Client: The target is a bacterial methylated-DNA--protein-cysteine methyltransferase.

Target sequence: MKVKTTYYKSPIGILEIVGDKEGVQKLSILDVDFTTPLKEEIPKELQQCVEQLDEYFAGGRKEFHIQLNPKGTEFQQKVWKELLNIPFAKTRTYLEQTKALGDVKAIRAVASANGKNPIAIIIPCHRVIGSDGSLTGFASGIWRKKWLLEHESPAKQQKLF

Starting minibinder sequence: MKLTKKELKELYEKLKKEAKELYKEEGGPQKMEDLTDEEAELVRKYNYIEWLYLRANGKAYRR

Consultant: Every structure and binding effect discussed here comes from computation rather than experiment.

Client: Round 1 makes R55Y in the binder's second helix, where Arg55 forms a salt bridge with target Asp54. What happens?

Consultant: It is predicted to impair binding, so the starting design remains the reference, the best so far and the basis for each new round. The variant cannot be placed reliably on the target. Tyrosine has no positive charge, so losing the salt bridge is the likely cost.

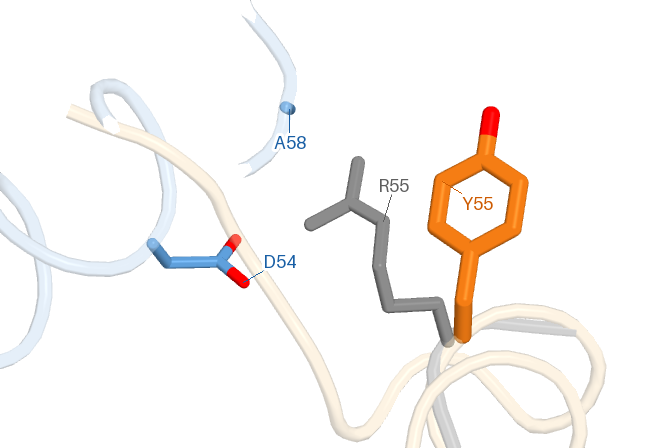
R55Y overlaid on the reference pose near target Asp54 and Ala58, with the old side chain gray, the new one orange and target residues blue. Dashes in these pictures mark polar contacts in a single prediction; a bond that most other predictions lack is treated as absent in the text.

Client: Round 2 combines M32R/E50D/Y61M. What do the original residues touch?

Consultant: Loop residue Met32 lies against target Asp31 and Trp143, with a backbone hydrogen bond to Asp31. Glu50, in the second helix, forms a salt bridge with target Lys9, and loop residue Tyr61 meets target Leu38 and Val50. The combination is expected to hurt and is dropped. Its contacts are uncertain, and no single substitution can be blamed.

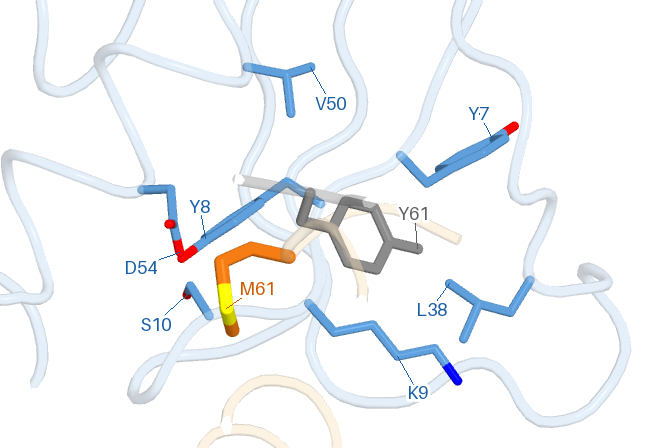
Y61M overlaid on the reference pose, with target residues including Tyr8, Leu38 and Val50.

Client: Round 3 tries E50Y alone, replacing the partner of target Lys9.

Consultant: Predicted binding suffers, and no dependable arrangement emerges. A ring could lie along the lysine's carbon chain, but that probably cannot make up for the glutamate's negative charge.

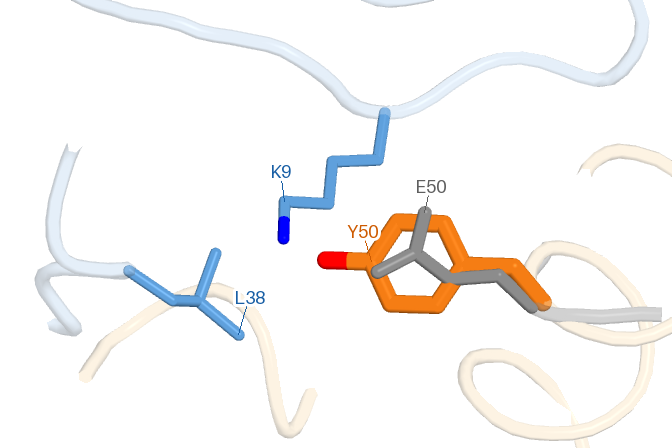
E50Y superimposed on the reference pose beside target Lys9 and Leu38.

Client: What about Q30M/K31M/E41G in round 4?

Consultant: Binder loop residues Gln30 and Lys31 only graze target Asp31, while Glu41 in the second helix has no lasting contact. Together the substitutions are predicted to impair binding, and the placement is unclear. Glycine may destabilize the helix, or removing lysine may cost some attraction to Asp31, but these effects cannot be separated.

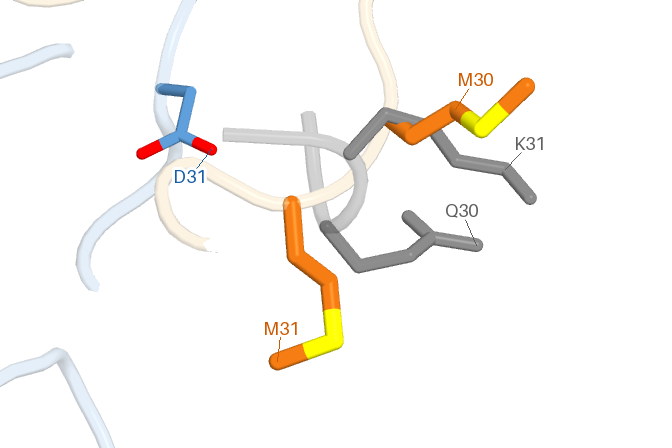
Q30M and K31M overlaid on the reference pose near target Asp31.

Client: Round 5 makes Y61S, removing the ring that rests on target Leu38 and Val50.

Consultant: Expected binding is about the same, and the reference stands. Ser61 merely brushes target Ile42, which suggests that the tyrosine's packing contributes little.

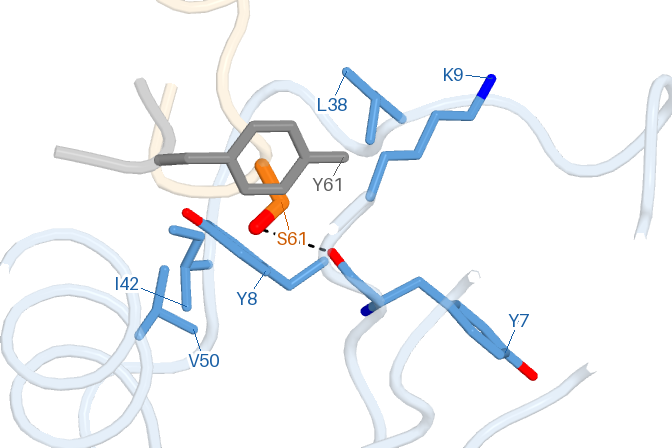
Y61S among target residues including Leu38, Ile42 and Val50.

Client: Round 6 is Y46Q. In the binder's second helix, Tyr46 sits against target Phe34.

Consultant: This one is expected to hurt. The glutamine's contacts are unresolved, but a flexible polar side chain is probably a poorer neighbor for phenylalanine than a broad aromatic ring.

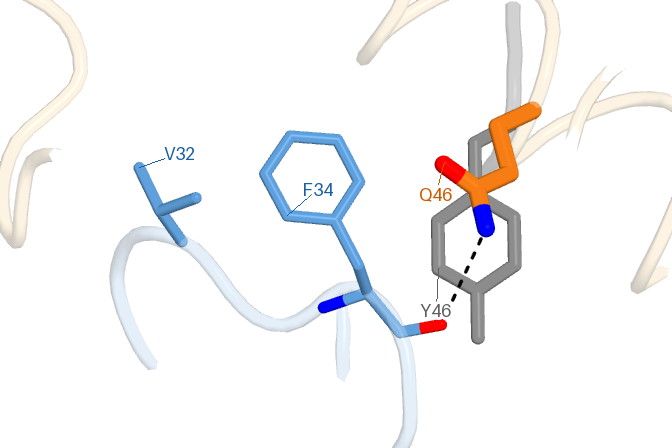
Y46Q beside target Val32 and Phe34.

Client: In round 7, V43N changes a residue of the same helix that only skims target Val32.

Consultant: The prediction is impaired binding, with no trustworthy bound structure. That light contact hardly explains the result. Asparagine is polar and a poor helix former, so it may disturb the binder's own packing or suit the nonpolar surroundings badly.

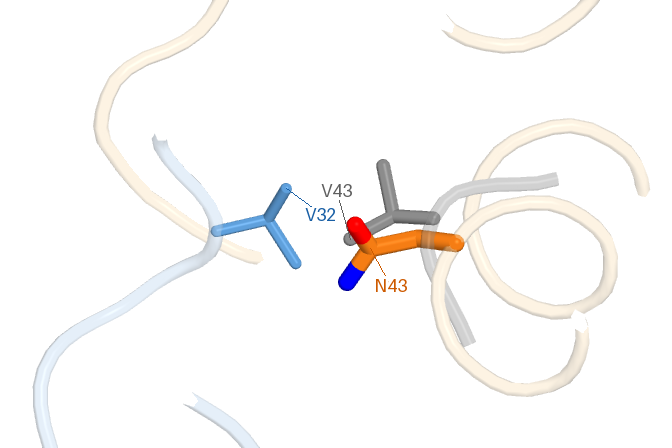
V43N next to target Val32.

Client: Round 8 reverses a charge with R62E. Arg62, in the binder's tail, has a glancing contact with target Glu51.

Consultant: No real change in binding is predicted, so Arg62 stays. Glu62 finds no regular partner, while binder Tyr23 gains a hydrogen bond to the backbone of target Val32. Charge at this spot seems unimportant.

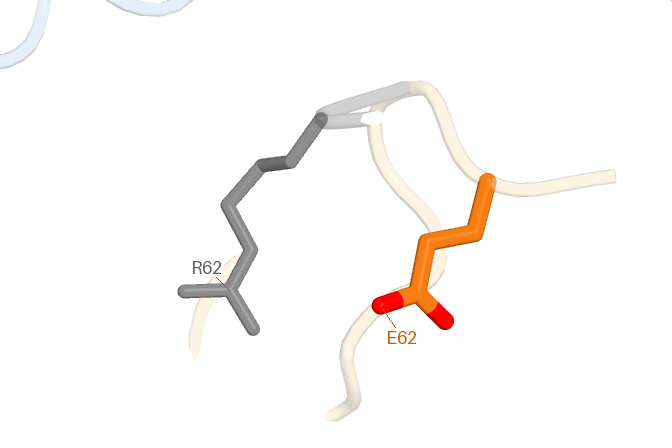
R62E with the old binder laid onto the new pose and no target residue near enough to draw.

Client: Round 9 tries Y61L, again replacing the tyrosine on target Leu38 and Val50.

Consultant: It is expected neither to help nor to hurt, and is not kept. Leu61 settles against target Asp54 instead. With serine and leucine both tolerated, this position appears permissive.

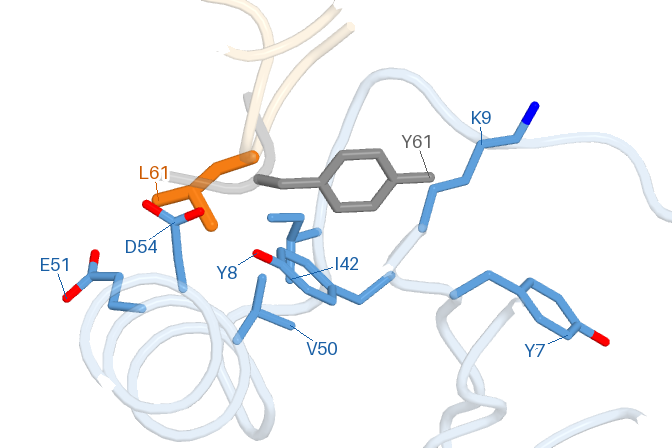
Y61L with target residues including Tyr8, Val50 and Asp54.

Client: Round 10 puts E50I at the salt bridge with target Lys9. How does it fare?

Consultant: Isoleucine is predicted to impair binding and leaves the docking uncertain. Both an aromatic and an aliphatic replacement now fall short on their own, pointing to the charge pair as the useful feature.

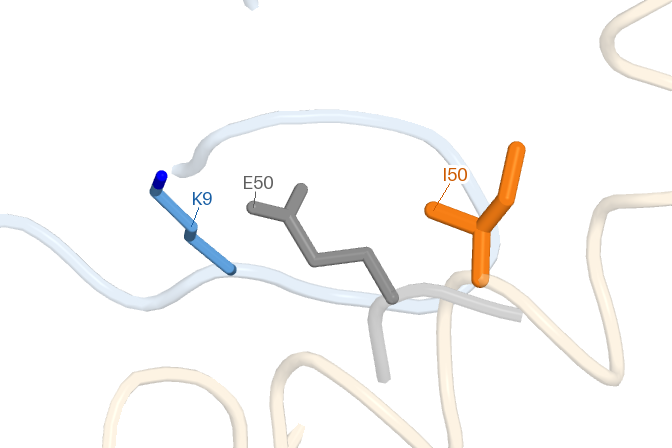
E50I overlaid on the reference pose beside target Lys9.

Client: Round 11 is N47K. Asn47, in the binder's second helix, touches target Pro11.

Consultant: Lysine is expected to hurt, and where it would sit is unclear. The neighboring target surface is largely nonpolar, so the cost may come from taking a charged group out of water.

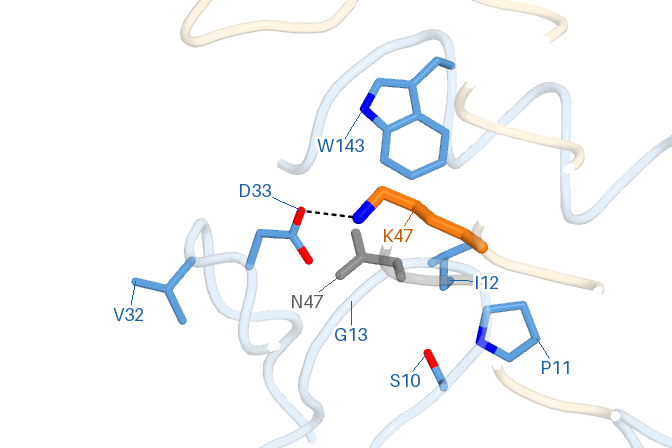
N47K amid target residues including Pro11, Ile12, Val32 and Trp143.

Client: Round 12 makes W51V. What does the tryptophan do?

Consultant: From the second helix, Trp51 hydrogen-bonds to target Tyr8 and nestles among Tyr8, Ser10, Pro11, Phe57 and Ala58. Replacing it is predicted to impair binding. No convincing complex results, presumably because valine can neither span that surface nor supply the side-chain hydrogen bond.

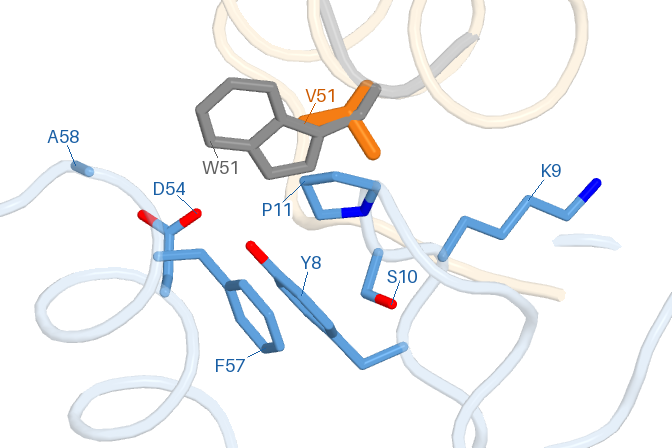
W51V overlaid on the reference pose, with target residues including Tyr8, Pro11 and Phe57.

Client: Round 13 moves to the binder's first helix with A19V. Ala19 contacts target Phe34.

Consultant: Valine is expected to help, and this variant becomes the reference. Val19 keeps the Phe34 contact and also reaches target Val32. Its extra methyl groups probably fill space against this hydrophobic loop.

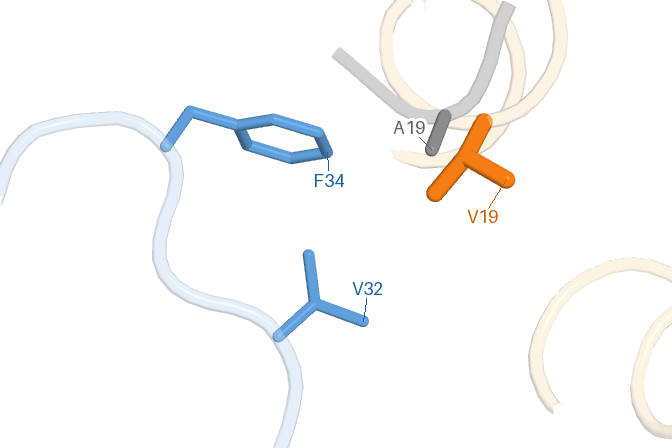
A19V beside target Val32 and Phe34.

Client: Round 14 adds Q30K/G58K/A60F, all in binder loops.

Consultant: Gln30 grazes target Asp31, Gly58 has no persistent contact, and Ala60 brushes target Leu38. Predicted binding hardly moves, so the set is left behind. Lys30 still only grazes Asp31, and Lys58 finds no partner. Phe60 lies against target Tyr8 and Asp54, but binder Tyr61 loses the contact it has with Tyr8 in the current reference, so one ring may simply be replacing another.

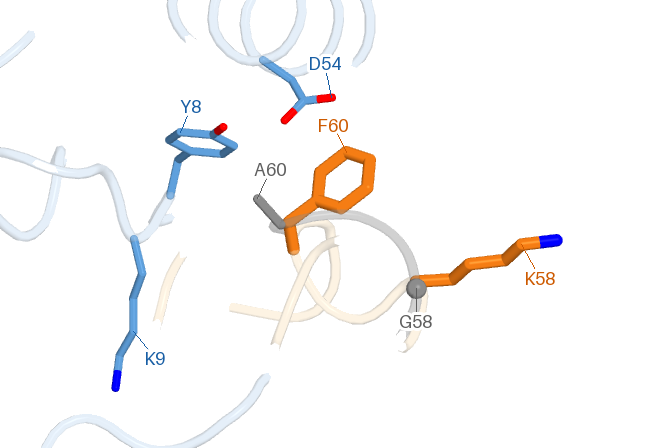
A60F and G58K near target Tyr8, Lys9 and Asp54.

Client: Round 15 is R44K. Arg44, in the binder's second helix, leans on target Trp143.

Consultant: The substitution is predicted to be neutral and is not adopted. Lys44 also rests on Trp143, while binder Tyr61 loses contact with target Tyr8. Either long, positively charged side chain seems to suit the tryptophan's ring.

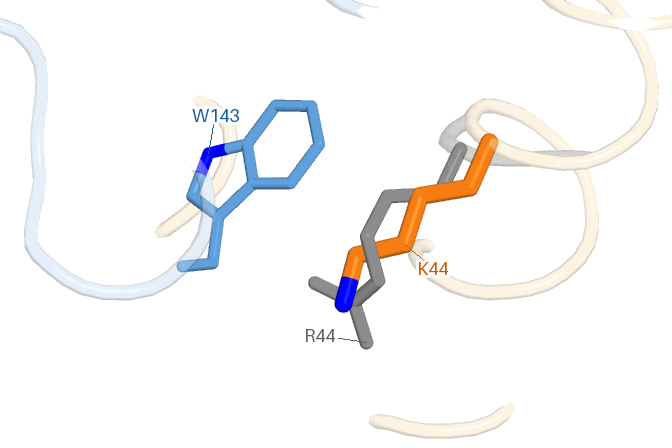
R44K against target Trp143.

Client: Round 16 combines R44K/N47M/A60Y. The old residues meet target Trp143, Pro11 and, faintly, Leu38, respectively.

Consultant: This set is predicted to improve binding, and all three join Val19 in the reference. Lys44 stays on target Trp143, Tyr60 meets target Tyr8, and Met47 reaches target Ile12, Gly13, Asp31, Val32 and Trp143.

Methionine is a plausible contributor: it is long like the lysine tried there, but uncharged and easier to bury. R44K alone is neutral, as is the earlier set with a ring at position 60. Still, no variant isolates N47M, so the credit belongs to the combination.

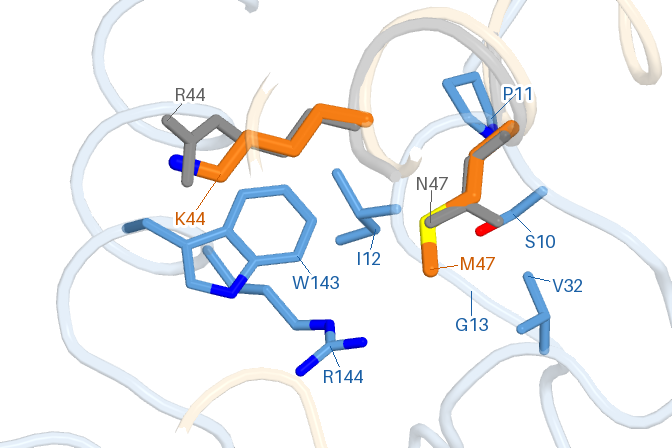
N47M and R44K with target residues including Ile12, Gly13, Val32 and Trp143.

Client: Round 17 makes Y48F/E50K/R55M along the second helix.

Consultant: Binder Tyr48 touches target Pro11, while Glu50 and Arg55 form salt bridges with target Lys9 and Asp54. The set is expected to hurt badly and is discarded. No reliable binding geometry remains. Removing both bridges and putting a positive charge near Lys9 is a likely explanation, although the separate effects, including that of losing Tyr48's hydroxyl, are unknown.

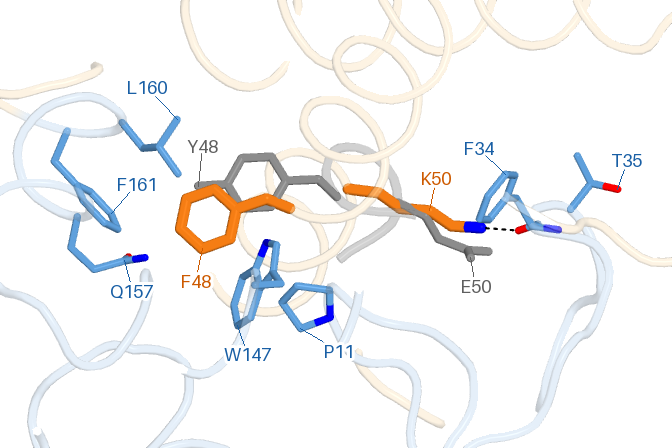
Y48F and E50K with target residues including Pro11, Phe34 and Trp147.

Client: Round 18 tries I49M, at a second-helix position with no sustained target contact.

Consultant: Binding is expected to stay level, so Ile49 remains. Met49 does not engage the target steadily either. Binder Leu54 gains contact with target Leu38, while binder Val43 and Met47 lose target Val32 and Gly13, respectively. These shifts may offset one another.

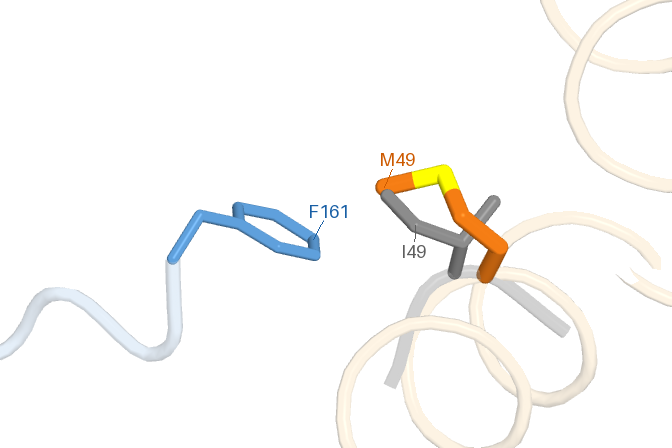
I49M with target Phe161.

Client: Round 19 is E26R. Glu26, in the binder's first helix, has no regular partner on the target.

Consultant: The charge reversal is predicted to improve binding and is carried forward. Arg26 has no regular partner either. Elsewhere, binder Tyr23 gains a hydrogen bond to the backbone of target Val32, and binder Met47 loses target Gly13. That same bond appears with the neutral R62E, so the contacts do not settle the cause. Longer-range attraction to target Asp31 and Asp33 is one possibility.

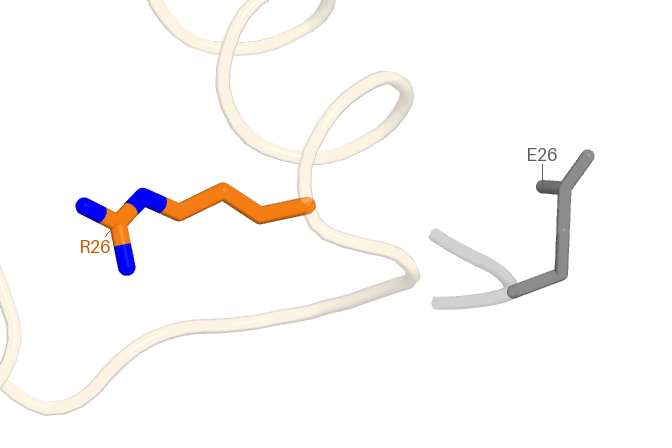
E26R with the old binder laid onto the new pose and no target residue close enough to show.

Client: Which design comes out best overall?

Consultant: The one carrying A19V/E26R/R44K/N47M/A60Y. It is predicted to bind far better than the starting design, and its interface is modeled with confidence.

Final sequence: MKLTKKELKELYEKLKKEVKELYKERGGPQKMEDLTDEEAELVKKYMYIEWLYLRANGKYYRR

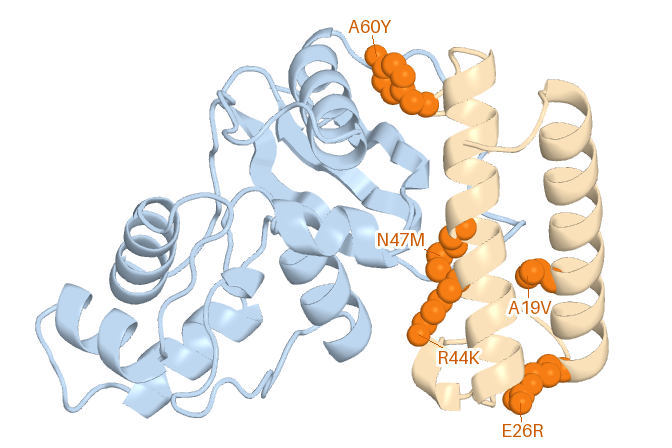
The final complex, with the target pale blue, the binder pale orange and side chains that differ from the start as orange spheres.

Client: So what does this target want from a binder?

Consultant: The predictions favor hydrophobic packing over neighboring patches, supported by salt bridges. Target Val32 and Phe34 are covered by binder Val19, Tyr23, Val43 and Tyr46, with Lys16 and Lys20 also lying against Phe34. Valine is preferred over alanine at 19, and the aromatic ring over glutamine at 46.

Target Trp143 takes binder Met32 and either lysine or arginine at 44. A long, uncharged Met47 links that patch to target Pro11 and Ile12, and is favored in combination with binder Lys44 and Tyr60. The surface around target Tyr8 and Phe57 suits the large, hydrogen-bonding Trp51. Binder Glu50 is best kept opposite target Lys9, and Arg55 opposite target Asp54. Arginine is also favored at binder position 26, without steady contact.

The predictions argue against breaking those salt bridges, shrinking Trp51, placing lysine at 47, or putting polar amides at 43 or 46. Binder positions 49, 61 and 62 tolerate the single substitutions tried, with no expected gain in binding.